A binder for this site on L-fucose mutarotase faces a mixed chemical problem. Nonpolar side chains lie among acidic and basic ones on a surface built from helix, strand and loop, so the binder has to cover the former while accommodating the latter. Here a nanobody was altered by successive replacements, and each variant was compared with the parent, the best design up to that point. Every structure and every gain, loss or tie described below was computed rather than measured.

Target sequence: MLKGIHPAISPDLLKILAEMGHGDELVLSDAHFPAHQLHHKVVRADGISINSLLTGITPLFEFDTYTEAPLIMMQAVEGDSLDPAVEQSYLQTIKSAVGNVPKLARMDRFAFYERAKQAYAVVITGETAKYGNIIIKKGVTPVK

Starting nanobody, numbered sequentially along the chain: EVQLVESGGGLVQAGGSLRLSCVASGITLSSYENAWYRQPPGNERDWVATIFEDFKAYADSVKGRFTVSRDNAKNTLYLQMNSLEPEDTATYYCWDSDREIWGQGTLVTVSS

Co-folded model of the target and the binder:
């Protein structure tokens, strides 16, 4: 355990966060996401919710400003609907930590899978919310 | 009002090419995900291609043959379809994720 590091952040996840450069992306996936099939670098966060991870990550993570939407979530498939509370809870967690809410875009499920293959890493979590997967894009950390 | 209008569909022989256009009015395409979908006769709508900023992705069945692009000055999404096959026969729809809206569709028929 380190001072200032949230208990939800494993040593492996902390290493990933430090390794990521400007513009690298991290997937925080729900428990059903096919992480091991899609990506060679998977960190497991079994039993941990995405909100708990976001609480720990956001104090350490600068969001990219060179994109219109540094947050990407999955769009519901035709005939299904999104639970707006899932997105709202993630955005509130981020707002509480950084004061502003980065823009969020929705992406088709299969395009999301293709985007996830290009990410720096995938964190498979214990999140059970439908369409609860989120990709976050790292910016430049200011030195002050 | 917000509208997406597809055009460029038609009858083409296998091996041929078509370029589909989707003109947006009432919204700006430049900042969010836009996608092409297709609905083959008697089937559900399938994802074809996505563009989001510099990112492009394609369904496995169309990789190397189809190219998605966007002209922000004309507020228009394009789908260039090369080496068309009979299996590409479908009504093609454009999609804008920000407004969660579909176009009316344009029919592409590929004859063998």
């Amino acid at each position: 355990m380190l001072k200032g590091i949230h208990p939800a952040i494993s040593p492996d996840l902390l290493k990933i966060l430090a390794e990521m450069g400007h513009g690298d992306e991290l997937v925080l996936s729900d428990a059903h996401f096919p992480a091991h099939q899609l990506h060679h670098k998977v960190v497991r966060a079994d039993g941990i919710s995405i909100n708990s991870l976001l609480t720990g990550i956001t104090p350490l993570f600068e969001f990219d400003t060179y994109t219109e939407a540094p947050l990407i979530m999955m769009q519901a498939v035709e005939g299904d609907s999104l639970d707006p509370a899932v997105e709202q809870s993630y955005l509130q967690t981020i707002k509480s930590a950084v004061g502003n809410v980065p823009k969020l875009a929705r992406m088709d499920r299969f395009a999301f899978y293709e985007r996830a293959k290009q990410a720096y890493a995938v964190v498979i979590t214990g999140e059970t919310a439908k369409y609860g997967n989120i990709i976050i894009k790292k910016g430049v950390t200011p030195v002050k | 009002e917000v509208q997406l209008v597809e055009s460029g569909g038609g009858l083409v022989q296998a091996g041929g090419s078509l370029r589909l256009s989707c003109v947006a009015s009432g919204i700006t395409l430049s900042s969010y995900e836009n996608a092409w979908y297709r609905q083959p006769p008697g089937n559900e709508r399938d994802w074809v291609a996505t563009i989001f900023e510099d990112f492009k992705a394609y369904a496995d069945s169309v990789k190397g043959r189809f190219t998605v692009s966007r002209d922000n000055a004309k507020n228009t999404l394009y789908l260039q379809m090369n080496s068309l096959e009979p299996e590409d026969t479908a009504t093609y729809y454009c999609w804008d994720s920000d407004r969660e809206i579909w176009g009316q569709g344009t029919l592409v028929t590929v004859s063998s």

In the starting model, the nanobody's CDR2 loop supplied much of the interface. Its Phe52 lay against target residues Ala69, Ile72, Ala105, Met107 and Arg115, and its Phe55 against Met107, Glu114, Arg115 and Gln118. Framework residues Tyr37 and Trp47 met the target's Asp108. All replacements below are in the nanobody.

## Variant 1: positions 52 and 55

Changing Phe52 to Ile and Phe55 to Glu greatly reduced predicted binding. No reliable complex emerged. Both rings covering the target's Met107 were gone, and an acid probably suited the neighborhood of its Glu114 poorly, but the two effects could not be separated.

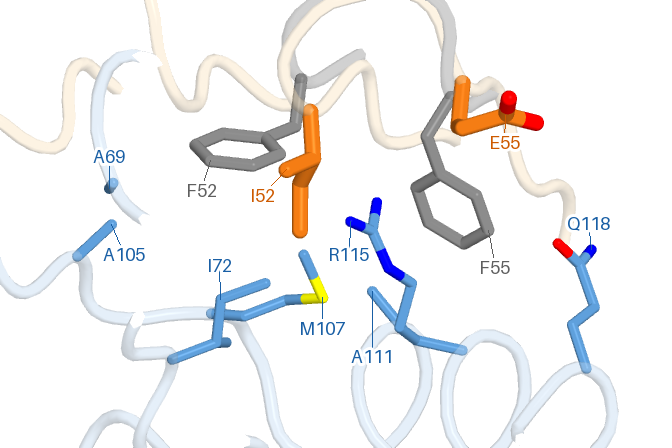
Phe52 to Ile and Phe55 to Glu, overlaid on the parent's pose near target Ile72, Met107 and Arg115, with old side chains gray, new ones orange and target residues blue. These views use one predicted model apiece and draw its polar contacts as dashes; the description keeps to bonds found in a majority of the models.

## Variant 2: positions 52 and 97

The variant with Phe52 to Ser and Ser97 to Arg ranked far lower. Its position on the target was uncertain. Serine offers little to the nonpolar patch that Phe52 had covered. In CDR3, Ser97 had only grazed the target's Gln75 and Arg106, and arginine may have brought like charges together there.

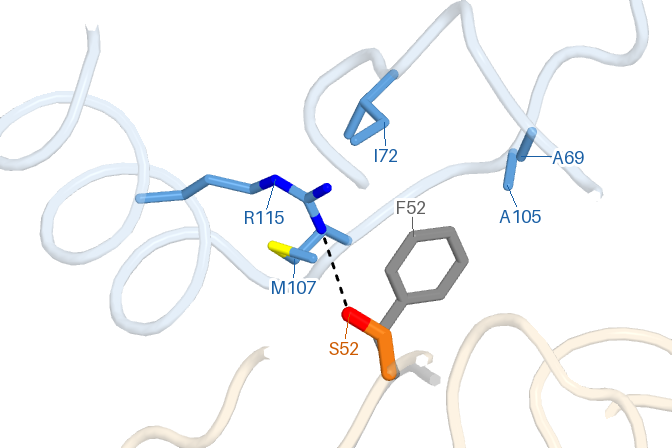
Phe52 to Ser beside target Ala69, Ile72, Ala105 and Met107.

## Variant 3: positions 33 and 100

Glu33 to Lys with Glu100 to His was predicted to weaken binding severely. The model gave no dependable pose. Glu33, in CDR1, had lightly touched the target's Arg106, Met107 and Asp108, while Glu100, in CDR3, had no steady partner. Losing such sparse contacts hardly explains the result, although lysine near Arg106 may have been unfavorable.

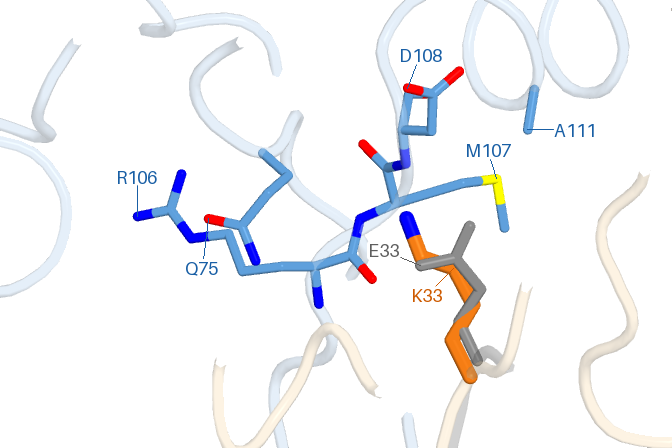
Glu33 to Lys, overlaid on the parent's pose near target Arg106, Met107 and Asp108.

## Variant 4: positions 31 and 52

With Ser31 to Gly and Phe52 to Tyr, predicted binding fell sharply. Glycine in CDR1 retained little of serine's contact with the target's Glu68. Tyrosine hydrogen-bonded to the backbone of target Ala69 and kept Ile72, Met107 and Arg115, but no longer rested on Ala69 or Ala105. The new bond evidently did not compensate for the lost packing.

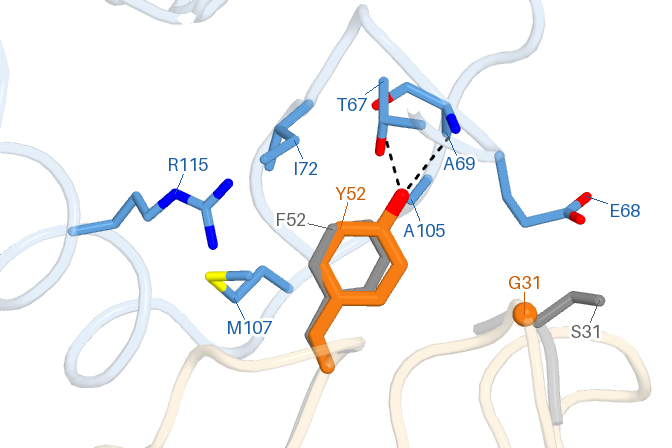
Phe52 to Tyr and Ser31 to Gly with target Glu68, Ala69, Ile72 and Met107.

## Variant 5: positions 31 and 52

Ser31 to Asn together with Phe52 to Pro ranked far below the parent. The nanobody could not be placed with confidence. Proline is shorter than phenylalanine and constrains the backbone, so it may have uncovered the patch around target Ile72 or distorted CDR2. What asparagine did near target Glu68 remained unknown.

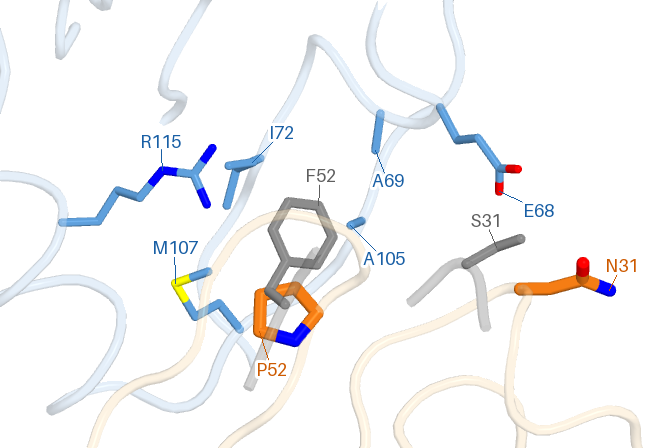
Phe52 to Pro and Ser31 to Asn near target Glu68, Ala69 and Ile72.

## Variant 6: positions 33 and 52

Replacing Glu33 with Thr and Phe52 with Leu improved predicted binding. Where glutamate had made only glancing contact, threonine hydrogen-bonded to the backbone of target Arg106 and lay against Met107. Leucine gave up target Arg115 but kept Ala69, Ile72, Ala105 and Met107, suggesting that this patch did not require a ring.

Elsewhere, the nanobody's Tyr37 lost its hydrogen bond to target Asp108, and its Asp60 was no longer close to the like charge of target Glu114. Neither replacement could be credited alone, and both passed into the new parent.

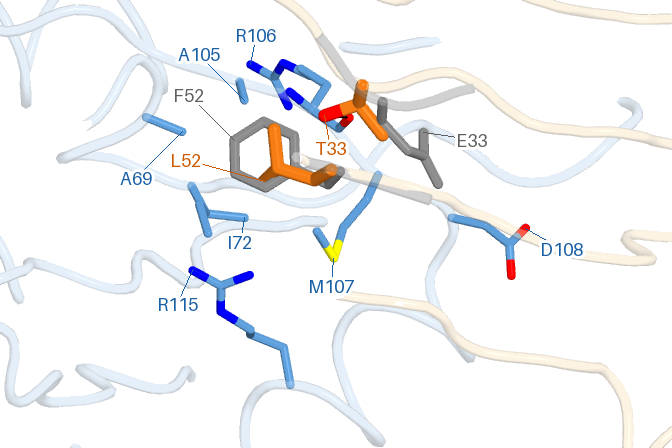
Phe52 to Leu and Glu33 to Thr with target Ile72, Ala105, Arg106 and Met107.

## Variant 7: positions 31 and 55

Ser31 to Glu and Phe55 to Lys together caused a large drop in predicted binding. No convincing arrangement of the two proteins was found. In this parent, the backbone of Ser31 had hydrogen-bonded to the target's Lys103. Although each new charge had an opposite one nearby, lysine probably could not replace the broad face that Phe55 presented to target Met107 and the helix carrying Glu114.

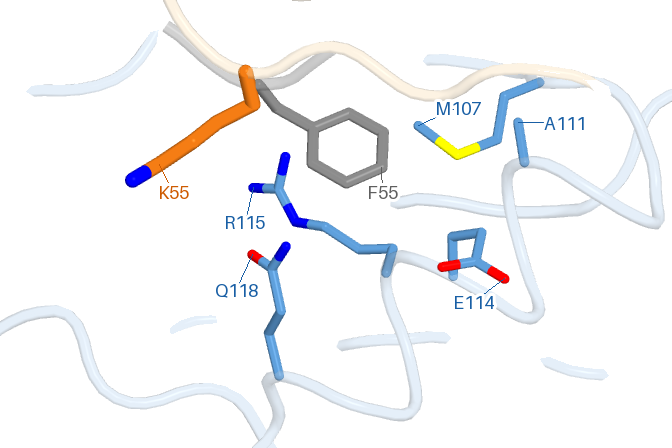
Phe55 to Lys, overlaid on the parent's pose near target Met107, Glu114, Arg115 and Gln118.

## Variant 8: positions 33 and 95

The combination of Thr33 to Tyr and Trp95 to His ranked lower. Tyrosine lay against the target's Arg106 and Met107, exchanging threonine's hydrogen bond to the Arg106 backbone for one to the Asp108 backbone. In CDR3, the smaller histidine scarcely reached target Gln75, on which tryptophan had rested. Either added bulk at 33 or lost cover at 95 could have been responsible.

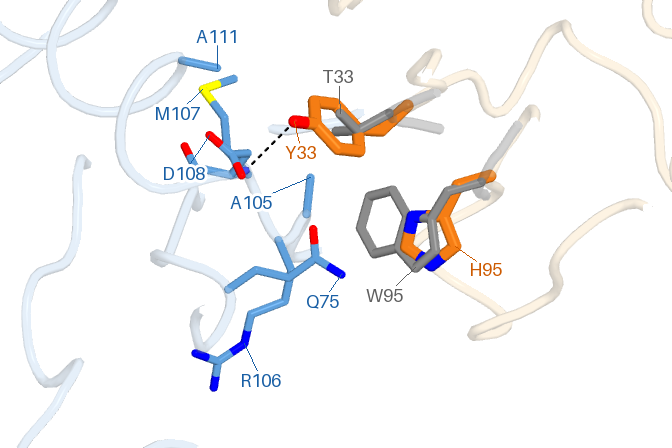
Thr33 to Tyr and Trp95 to His with target Gln75, Arg106, Met107 and Asp108.

## Variant 9: positions 52 and 55

Predicted binding was greatly reduced by Leu52 to Gly with Phe55 to Leu. The modelled complex was unreliable. Glycine removed the side chain covering target Ala69, Ile72 and Ala105, and leucine offered the target helix less surface than a ring. Since both positions had touched target Met107, the losses may have compounded each other.

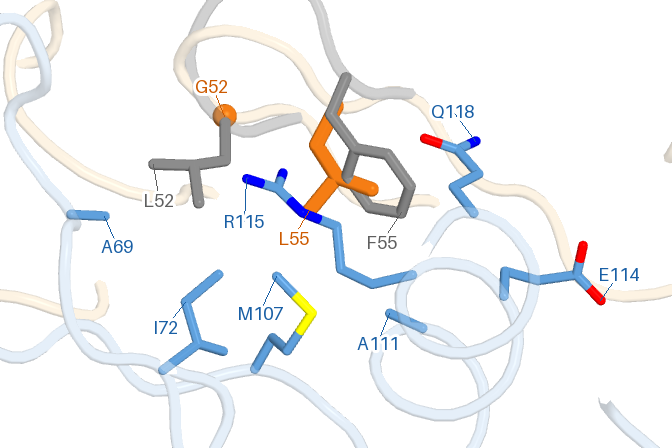
Phe55 to Leu and Leu52 to Gly, overlaid on the parent's pose near target Ile72, Met107 and Arg115.

## Variant 10: position 55

The single replacement Phe55 to Trp was predicted to strengthen binding. The indole kept contact with target Met107, Glu114 and Arg115, reached Ala111, and hydrogen-bonded to Gln118. A broader ring with a hydrogen-bond donor plausibly suited this partly polar helix face.

The surrounding interface also shifted. Nanobody Arg45 formed a salt bridge with target Glu78, and Ser97 and Asp98 gained hydrogen bonds to Gln75 and the Arg106 backbone, respectively. Packing was lost between nanobody Trp47, Ala57 and Trp95 and their respective partners Asp108, Ala111 and Gln75. This variant became the parent.

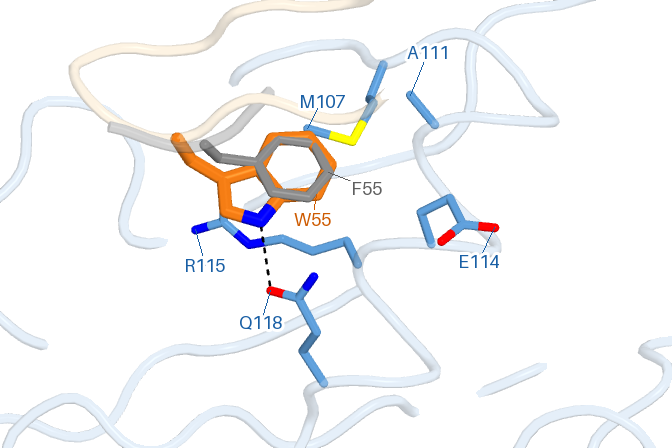
Phe55 to Trp beside target Met107, Ala111, Glu114, Arg115 and Gln118.

## Variant 11: positions 97 and 98

Ser97 to Ala with Asp98 to Asn left predicted binding essentially unchanged. Both original CDR3 residues had hydrogen-bonded to the backbone of target Arg106, and Ser97 also to Gln75. Alanine only brushed these residues, and asparagine had no lasting contact. Compensation may have come from nanobody Trp47, which gained a hydrogen bond to target Asp108, and Trp95, which settled against Gln75 and Asp108. The parent was retained.

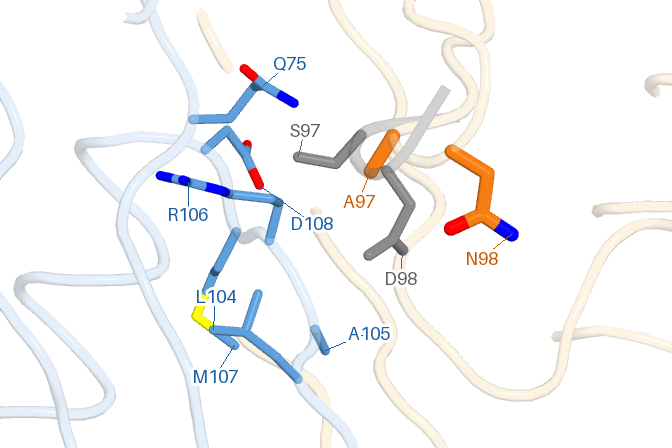
Ser97 to Ala and Asp98 to Asn near target Gln75 and Arg106.

## Variant 12: positions 33 and 52

Introducing Thr33 to Lys and Leu52 to Trp lowered the ranking steeply. No trustworthy pose resulted. Lysine again put a long, positive side chain near the target's Arg106, and tryptophan may have been too large for the space between target Ala69, Ile72 and Met107.

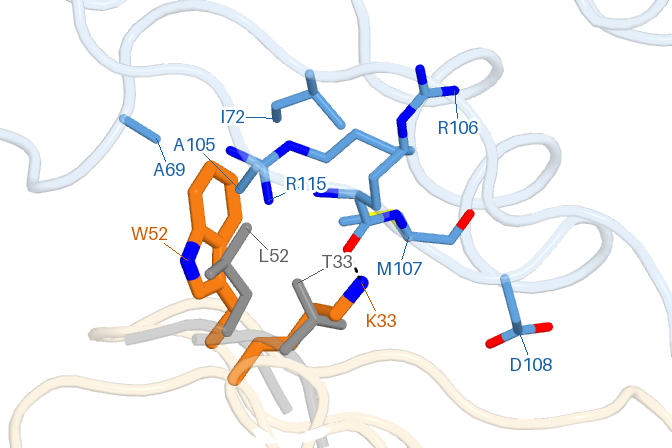
Leu52 to Trp and Thr33 to Lys near target Ala69, Ile72, Arg106 and Met107.

## Variant 13: positions 50 and 98

Thr50 to Ile with Asp98 to Lys was predicted to weaken binding greatly. The binding geometry was left undetermined. Thr50, in CDR2, had hydrogen-bonded to target Asp108 and touched Ala111, and isoleucine lacks its hydroxyl. At 98, asparagine had been tolerated in variant 11, so any harm there more likely came from lysine's length or its charge beside target Arg106.

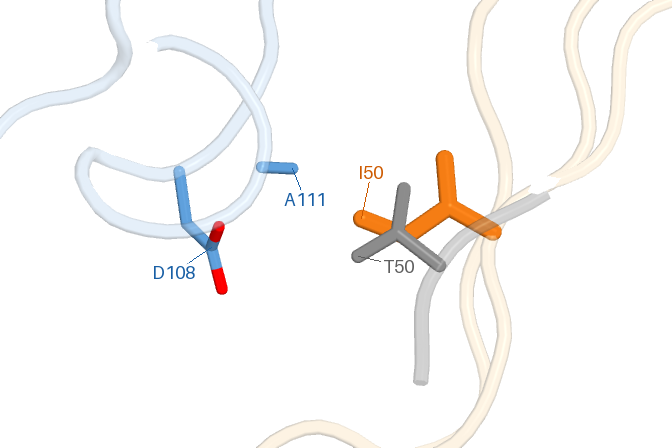
Thr50 to Ile beside target Asp108 and Ala111.

## Variant 14: positions 50 and 55

A variant carrying Thr50 to Leu and Trp55 to Gln ranked much lower. It too lacked a credible docked structure. Leucine placed a larger, nonpolar group beside the target's charged Asp108. Glutamine can form hydrogen bonds, but presumably could not match the indole's coverage of target Met107 and the adjacent helix.

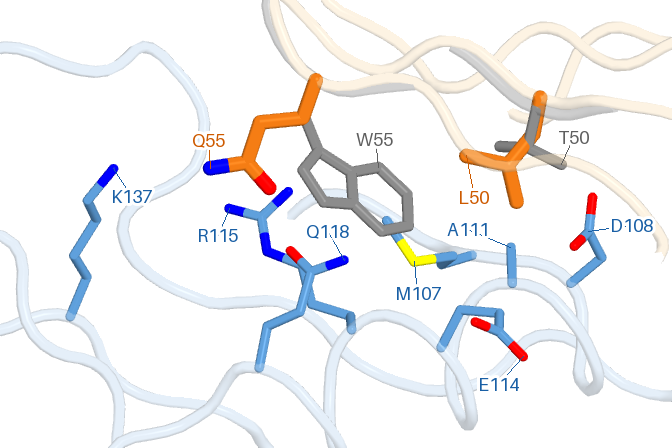
Trp55 to Gln and Thr50 to Leu, overlaid on the parent's pose near target Met107, Asp108, Ala111 and Gln118.

## Variant 15: positions 33 and 100

With Thr33 to Ser and Glu100 to Ala, predicted binding was improved. Serine lost threonine's hydrogen bond to the target's Arg106 backbone and only skimmed Arg106 and Met107. Alanine rested on target Gln75, as glutamate had in this parent. Nanobody Trp47 gained a hydrogen bond to target Asp108 and Ser97 gained contact with Met107, while Leu52 lost Ala105. The replaced residues' own contacts did not explain the gain, though smaller side chains may have let their neighbors settle. Both replacements were kept.

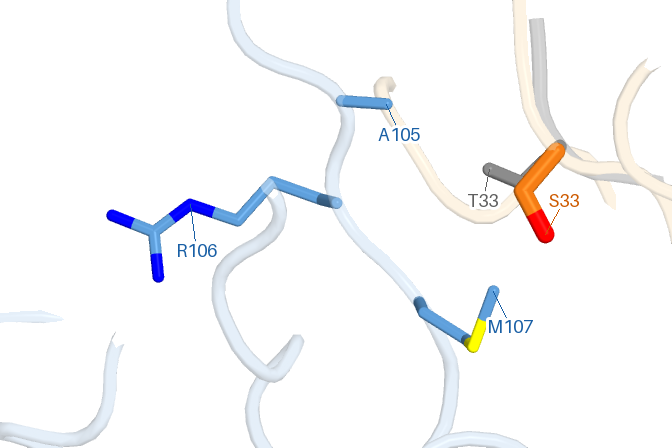
Thr33 to Ser beside target Ala105, Arg106 and Met107.

## What the site favors

Variant 15 was the best design overall and ranked far higher than the starting nanobody, with a confidently predicted interface. It carried Glu33 to Ser, Phe52 to Leu, Phe55 to Trp and Glu100 to Ala.

Final sequence: EVQLVESGGGLVQAGGSLRLSCVASGITLSSYSNAWYRQPPGNERDWVATILEDWKAYADSVKGRFTVSRDNAKNTLYLQMNSLEPEDTATYYCWDSDRAIWGQGTLVTVSS

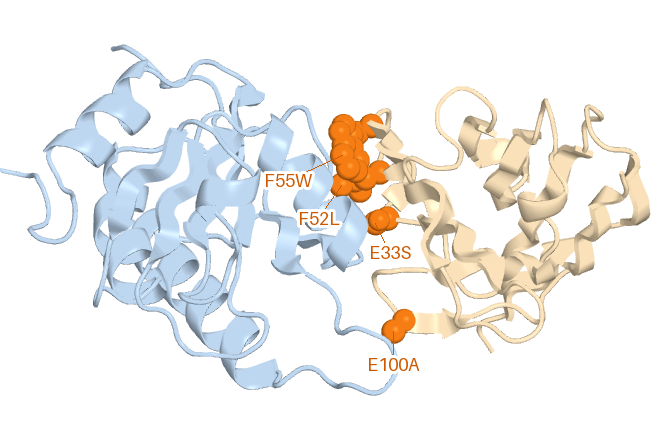
The final complex, with the target pale blue, the nanobody pale orange and side chains that differ from the start as orange spheres.

The predictions favored an interface built on two nanobody side chains flanking the target's Met107. Position 52 was suited by a medium-sized nonpolar residue, leucine, against target Ala69 and Ile72. Position 55 was suited by a broad aromatic ring, preferably tryptophan, lying along the helix and hydrogen-bonding to Gln118. Only that preference was isolated by a single replacement.

Around this core, the models favored hydrogen bonds from nanobody Trp47 and Thr50 to target Asp108 and from Glu53 to Thr67 and the Glu68 backbone, along with a salt bridge from Arg45 to Glu78. A small, neutral side chain suited position 33, and alanine sufficed at 100. The CDR3 hydrogen bonds at 97 and 98 appeared replaceable.

With the caution that they came from paired replacements, the predictions argued against nonaromatic residues at 55 and against very small, polar, oversized or backbone-constraining residues at 52, where even isoleucine was unsupported. They also disfavored larger nonpolar side chains at 50 and positive charges at 33, 97 or 98, next to the target's Arg106.